Substitutions in a minibinder against a DUF1330 protein

The target is a DUF1330 domain-containing protein from Hyphomicrobiales.

Target sequence: MPKAYWVVTYRSVTNPAAWEAYAKLAKPAIAEAGGRFLALTQPAKVYESGMNQRVVLVEFDNLEKAIACHDTPGYAAALKALGTGNVERDLRIVEGAA

Starting minibinder: MREEVERAIEEFRREAEGYPFDEDDRWDVGMLMSFYRNAYLNYLLREGAGMSPGARRRLTRRAARRMLRELRGAADRILADSLARAR

Folding the sequences together gives this model.
């Protein structure tokens, strides 16, 4: 089965403390769901419409696991800690090539 | 204004190198440095608009000190959590 990925790009973070609270819950929840962090970095280069903001890449064994991770109670608790209006980001779940 | 914020970030980065963080914790610290820097630069652009140069310099110094304090607090919390896991 092809691997699958969370691709997260940040646009703005108005409340870094809310992100800290989110991360404390989200990282264990993602790990428990089988997610492996491949990157949590600033872009090395930015082109075209790219934003010079942190990027997160998480790998899962398959698409079903990647989608299921988002729906776990642990991740729901992390989202509650993040709240609304504290972060603007794009989260996409994609299936990798075989 | 940017220079003062970047100087505070660099001061924090050097201090954080002395923390016994694992790689995961160092990634979190890196994320927070980037987020705090951007949040404070945006704050200074908004609040500094229309200020005299002297008033803006004072605002910038206060903001940089506060940001550094918040980053140090976050680093201390991350370290405390890390030590709790090691026990």
């Amino acid at each position: 089965m092809p691997k699958a990925y969370w691709v997260v790009t940040y646009r703005s973070v108005t409340n870094p403390a809310a992100w800290e609270a989110y991360a404390k819950l989200a990282k264990p929840a993602i790990a428990e769901a089988g997610g492996r962090f491949l990157a949590l970095t600033q872009p090395a280069k930015v082109y075209e419409s790219g934003m010079n903001q942190r990027v997160v890449l998480v790998e899962f064994d398959n698409l079903e696991k990647a989608i299921a991770c988002h729906d776990t109670p642990g991740y729901a608790a992390a989202l509650k800690a993040l709240g609304t209006g504290n972060v603007e980001r794009d989260l996409r779940i994609v299936e990798g090539a075989a | 204004m940017r220079e003062e914020v970047e100087r505070a970030i660099e001061e924090f980065r050097r201090e954080a190198e002395g923390y016994p963080f694992d790689e995961d914790d160092r990634w979190d610290v890196g994320m927070l440095m980037s987020f705090y820097r951007n949040a404070y630069l945006n704050y200074l652009l908004r609040e500094g608009a229309g200020m005299s140069p002297g008033a803006r310099r004072r605002l910038t110094r206060r903001a940089a000190r506060r940001m550094l304090r918040e980053l140090r607090g976050a680093a201390d919390r991350i370290l405390a959590d890390s030590l709790a896991r090691a026990r």

All structures and binding outcomes here are computed predictions, not experimental measurements.

The first mutant changes Met31 to Val and Tyr36 to Arg in the binder's second helix. Its interface is predicted to bind far worse. In the starting design, which serves as the parent, Met31 rests against target Trp19, Leu40 and Arg54, and Tyr36 against target Pro16. The mutant cannot be placed reliably on the target. Lost nonpolar contact is a plausible cause, but either substitution could be responsible, and neither is kept.

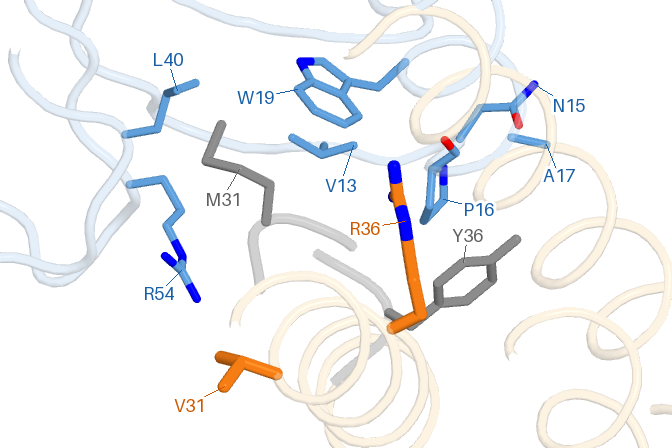
Met31 to Val and Tyr36 to Arg laid onto the parent's pose, with old side chains gray, new ones orange and target residues, including Pro16, Trp19 and Leu40, blue. These views use one predicted model apiece and draw its polar contacts as dashes; the description keeps to bonds found in a majority of the models.

Next, Tyr36 to Gln is paired with Ile78 to Phe. The complex is likely much looser than with the parent, and its modelled arrangement is uncertain. Glutamine removes the ring that lay against target Pro16. Ile78, in the binder's third helix, has no lasting target contact, though a larger residue there might disturb the fold. The parent stays.

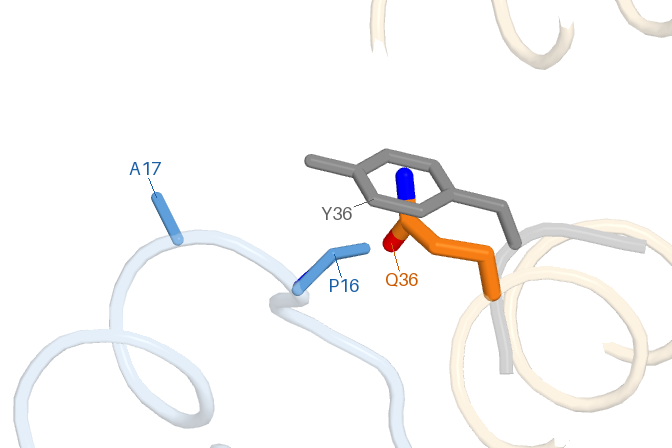
Tyr36 to Gln beside target Pro16 and Ala17.

In silico, Phe35 to Met with Arg77 to Gln should sharply lower affinity. In the parent, Phe35 reaches from the second helix into a pocket of target Tyr10, Val13, Pro16, Trp19 and Arg54, while Arg77 on the third helix forms a salt bridge with target Glu20. The mutant gives up both ring and charge, yields no dependable binding geometry and is dropped.

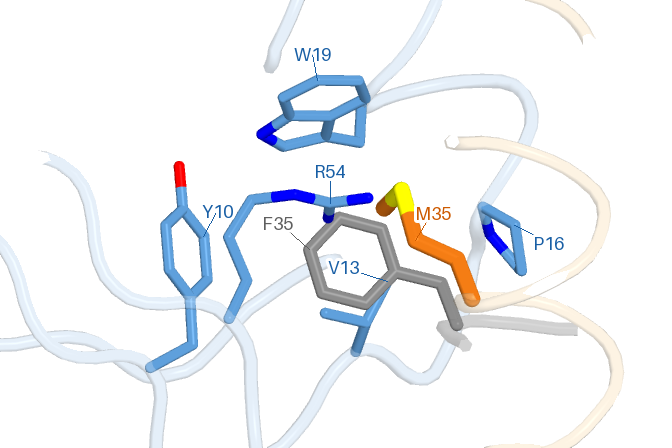
Phe35 to Met among target Tyr10, Val13, Pro16, Trp19 and Arg54.

With Phe35 to Met alone, the binder is expected to hold the target far more loosely. Again no clear placement emerges, so this substitution is damaging even with Arg77 intact. Methionine is hydrophobic, but its flexible chain probably fills the pocket less well than a flat, rigid ring. Phe35 is retained.

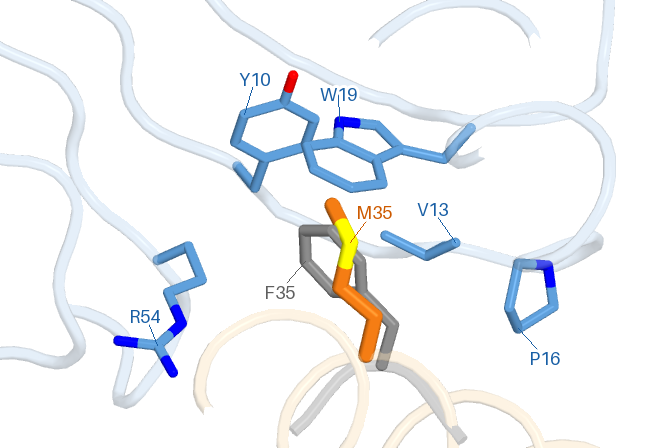
Phe35 to Met, with target Tyr10, Pro16 and Trp19 nearby.

After Met31 to Thr and Asn38 to Asp, both in the second helix, predicted binding is improved. Thr31 gives up methionine's contact with target Leu40 but still meets Trp19 and Arg54, and it adds a hydrogen bond to that arginine. Asp38 hydrogen bonds to target Gln53 as asparagine did, while binder Asp24 loses a backbone hydrogen bond with target Lys27. The new bond to Arg54 may outweigh the losses, although the two substitutions cannot be separated. This mutant becomes the parent.

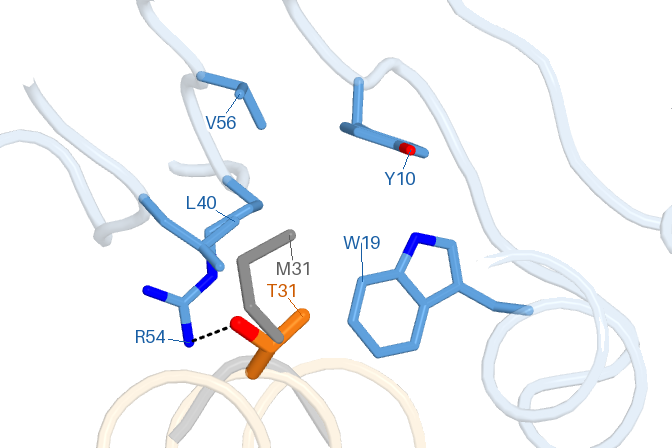
Met31 to Thr near target Trp19, Leu40 and Arg54.

The next mutant carries Phe35 to Tyr and Arg77 to Gln. It is computed to bind far more weakly than the new parent, with no trustworthy position on the target. Tyrosine brings a hydroxyl to a largely nonpolar pocket, and neutral glutamine cannot form the salt bridge to target Glu20. Either could matter, and both are discarded.

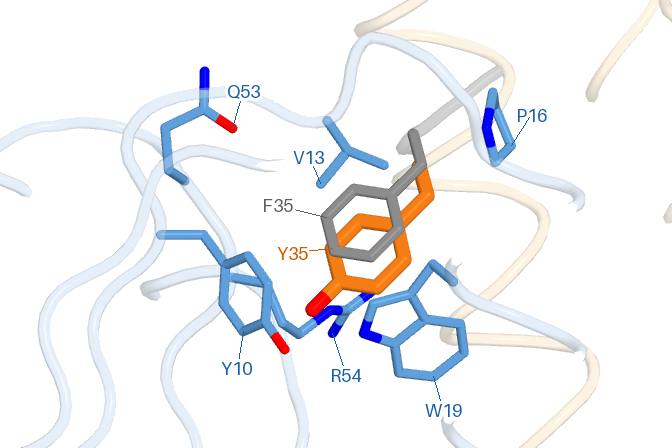
Phe35 to Tyr among target Tyr10, Val13, Trp19 and Arg54.

For the mutant combining Asp24 to Glu with Phe35 to Tyr, the modelled interface binds far worse. Asp24, in the second helix, only grazed target Lys27, whereas Glu24 forms a salt bridge with it and reaches target Leu40. Tyr35 keeps phenylalanine's neighbors. Target Arg54 gains a salt bridge with binder Asp28 but loses its backbone hydrogen bond with binder Gly30. The hydroxyl may unsettle that region, and the added contacts evidently do not ensure a better design. The parent stands.

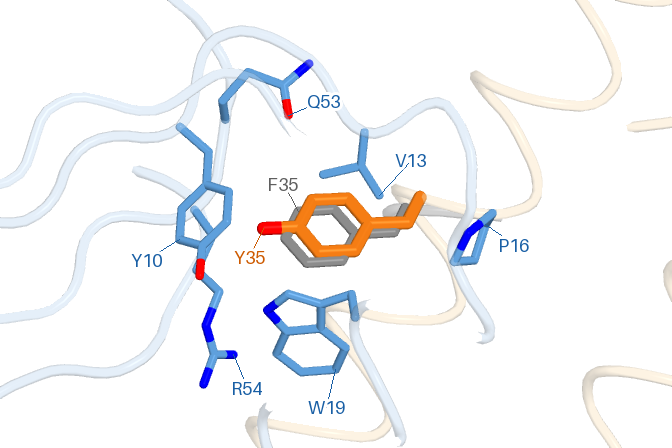
Phe35 to Tyr, with target Pro16, Trp19, Gln53 and Arg54.

With Tyr36 to His and Arg77 to Lys, the predicted complex is much looser than with the parent. His36 still lies against target Pro16, but Lys77 hardly reaches target Glu20, and the bond between binder Gly30 and target Arg54 disappears. The missing salt bridge is a possible cause, though the smaller ring may contribute. Neither substitution is kept.

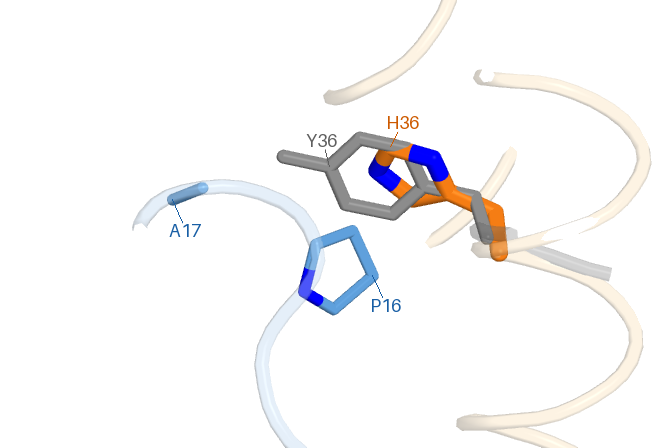
Tyr36 to His beside target Pro16 and Ala17.

By computation, Leu32 to Thr should greatly lower affinity. Leu32, in the second helix, leans on target Trp19 and Glu20, and with threonine there the binder has no well-defined placement. A shorter, more polar side chain probably covers the tryptophan poorly, so leucine stays.

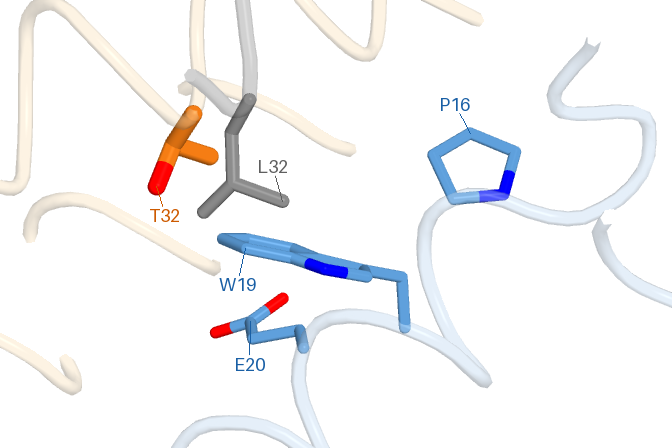
Leu32 to Thr near target Pro16, Trp19 and Glu20.

Once Phe35 to Tyr and Tyr36 to Leu are introduced, the binder is predicted to grip far more loosely. Both parent rings touch target Pro16, and aromatic faces generally stack well on proline. The mutant adds a hydroxyl to one and removes the other, but its structure is too uncertain to show which matters. It is set aside.

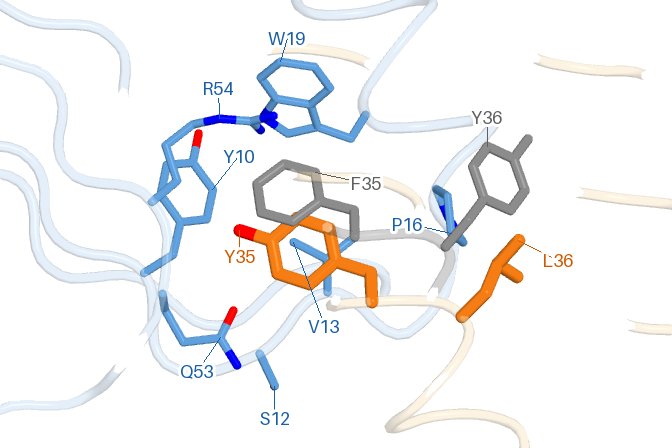
Phe35 to Tyr and Tyr36 to Leu, with target Tyr10, Pro16 and Trp19.

Computed binding after Phe35 to Leu and Ala39 to Gly is greatly reduced, and no reliable complex emerges. Leucine offers the pocket less surface than phenylalanine. Glycine removes the methyl group with which binder Ala39 touches target Pro16, and it may also destabilize the second helix. The parent is unchanged.

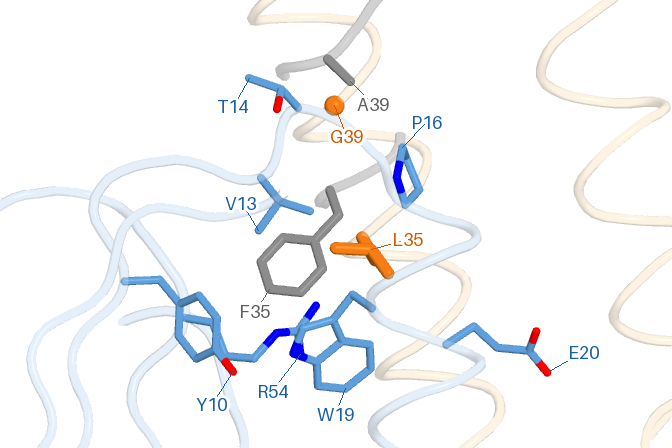
Phe35 to Leu and Ala39 to Gly near target Val13, Pro16 and Trp19.

Another mutant pairs Phe35 to Glu with Asp38 to Glu. It is expected to bind far more weakly than the parent, and its contacts cannot be assigned with confidence. Burying a carboxylate among target Tyr10, Val13 and Trp19 would probably be costly, and lengthening Asp38 could upset its hydrogen bond to target Gln53. Both substitutions are dropped.

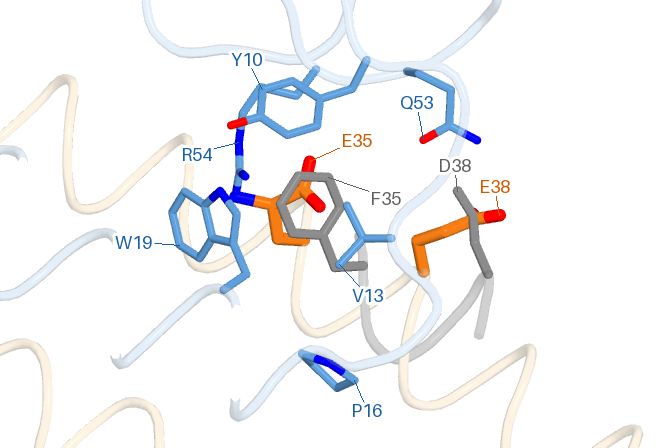
Phe35 to Glu and Asp38 to Glu, with target Tyr10, Trp19, Gln53 and Arg54.

In silico, Asp28 to Arg with Phe35 to Ala should lower affinity by a wide margin. Asp28, in the second helix, forms a salt bridge with target Lys27, so arginine would bring like charges together, while alanine would leave the pocket mostly empty. These are inferences from the parent, since the mutant finds no convincing position. It is not carried forward.

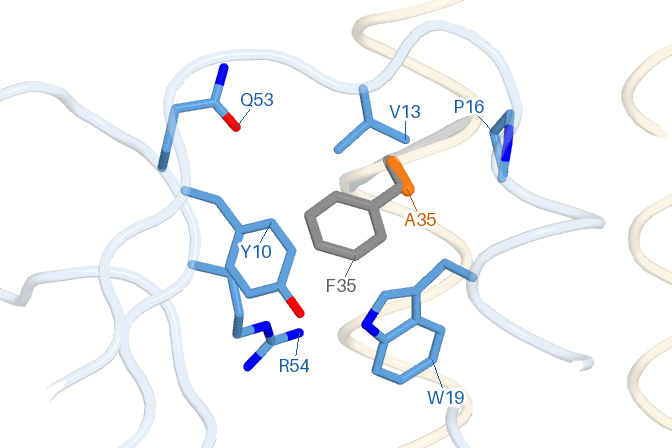
Phe35 to Ala laid onto the parent's pose, among target Tyr10, Val13, Pro16 and Trp19.

With Leu32 to Met and Tyr36 to Phe in place, the modelled binder holds the target far more loosely. Both substitutions look conservative, yet the parent's contacts with target Trp19, Glu20 and Pro16 give way to an uncertain arrangement. Leucine's branched shape or tyrosine's hydroxyl may matter, but the contacts do not settle it. The parent remains.

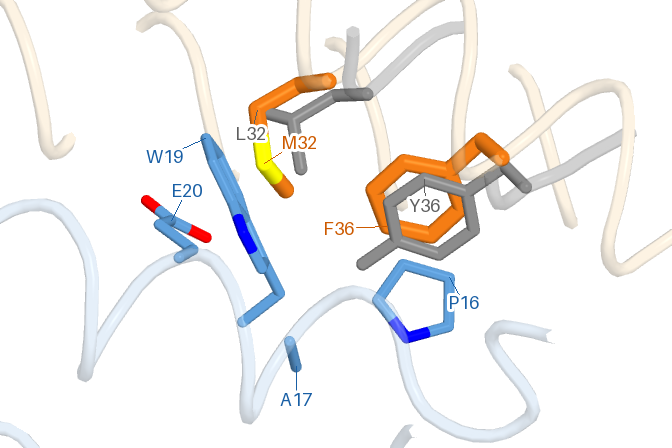
Leu32 to Met and Tyr36 to Phe beside target Pro16, Ala17, Trp19 and Glu20.

After Leu32 to Val and Ser34 to Val, predicted binding is reduced. Val32 keeps leucine's contacts with target Trp19 and Glu20. Further along the helix, Val34 rests on target Gln42, which serine only brushed. Binder Tyr36 gains a hydrogen bond to target Glu20, and binder Asp81 settles against target Lys24, but Gly30 loses its bond to target Arg54. That loss, or valine's modest tendency to form helices, may offset the gains. The mutant is not kept.

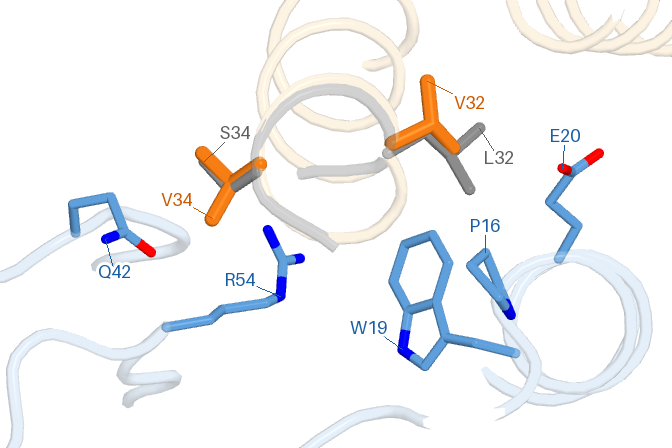
Leu32 to Val and Ser34 to Val, with target Trp19, Glu20, Gln42 and Arg54.

Arg77 to Lys is now tested alone. This binder is predicted to bind far more weakly than the parent. The salt bridge to target Glu20 fades to a marginal contact, and the hydrogen bonds from binder Gly30 to target Arg54 and binder Asp38 to target Gln53 vanish. Positive charge alone seems insufficient: arginine's longer reach and broad guanidinium group may help hold the whole binder in position. Arg77 stays.

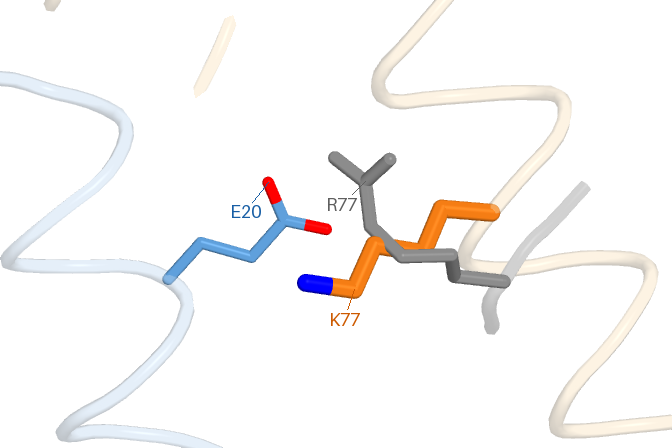
Arg77 to Lys opposite target Glu20.

For the mutant with Asn42 to Arg and Gly48 to Ala, both in the second helix, the interface is computed to bind better. Neither old residue has a lasting target contact. Arg42 just brushes target Ser12 and Thr14, and Ala48 makes no stable contact, so the interface explains little. Both new residues favor helices more than the old ones, which may steady the binding helix. The pair is carried forward in a new parent.

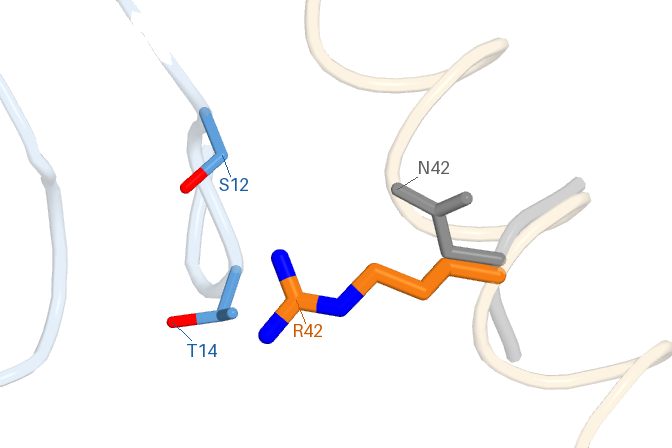
Asn42 to Arg near target Ser12 and Thr14.

The complex bearing Asp28 to Thr is predicted to be tighter than with that parent. Aspartate lay against target Lys27 in a salt bridge. Threonine holds the lysine through a hydrogen bond and also contacts target Trp19, while binder Thr31 now reaches target Leu40. A hydroxyl paired with a methyl group appears to suit this border between charged and nonpolar surface. This mutant becomes the parent.

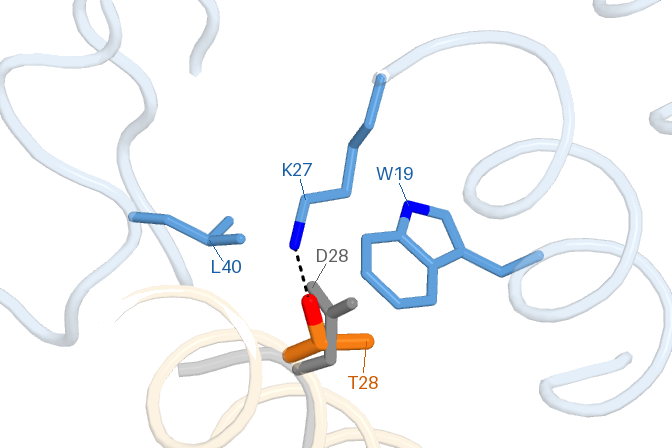
Asp28 to Thr among target Trp19, Lys27 and Leu40.

In silico, Thr31 to Ser with Phe35 to Tyr should markedly lower affinity. Serine could still hydrogen bond to target Arg54, but it lacks threonine's methyl group at a position that touches target Trp19 and Leu40. Tyrosine again adds a hydroxyl to the pocket. With no reliable placement, the two effects cannot be told apart, and the parent is retained.

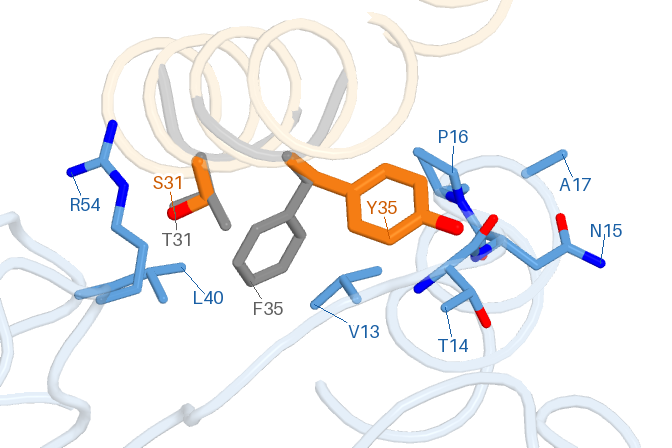
Phe35 to Tyr and Thr31 to Ser laid onto the parent's pose, with target Val13, Pro16, Leu40 and Arg54.

The best design carries Asp28 to Thr, Met31 to Thr, Asn38 to Asp, Asn42 to Arg and Gly48 to Ala. It is predicted to bind far better than the starting design, and its interface is modelled with confidence.

Final sequence: MREEVERAIEEFRREAEGYPFDEDDRWTVGTLMSFYRDAYLRYLLREAAGMSPGARRRLTRRAARRMLRELRGAADRILADSLARAR

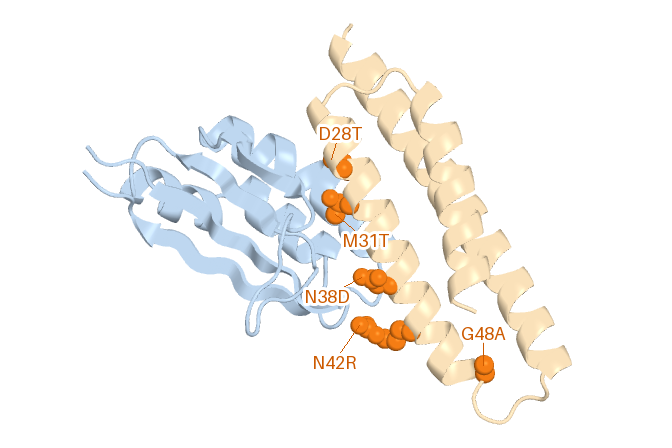
The whole final complex, with the target pale blue, the binder pale orange and side chains that differ from the start as orange spheres.

Against this target, the predictions favor a helix laid across the surface around target Pro16 and Trp19, with Phe35 in the pocket and Leu32 against the tryptophan. Binder Tyr36 and Ala39 cover the proline, and binder Trp27 spreads over the target strand from Phe37 to Thr41, although none of these three is tested alone. Threonine is favored at binder position 28 and, in company with Asp38, at position 31, combining nonpolar contact with hydrogen bonds to target Lys27 and Arg54, respectively.

Around this core, the favored design pairs Arg77 with target Glu20, Asp81 with target Lys24 and Asp24 with target Lys27. Binder Ser34 and Asp38 hydrogen bond to target Gln42 and Gln53, and Gly30 keeps the backbone bond to target Arg54 that several poorer mutants lose. Helix-favoring residues at binder positions 42 and 48 appear to help as a pair.

The predictions argue against methionine at binder position 35, threonine at 32 and lysine at 77, each of which is damaging alone. Every other mutant that alters these three positions also fares worse, so shape and reach appear worth preserving there, even when a replacement matches in charge or hydrophobicity.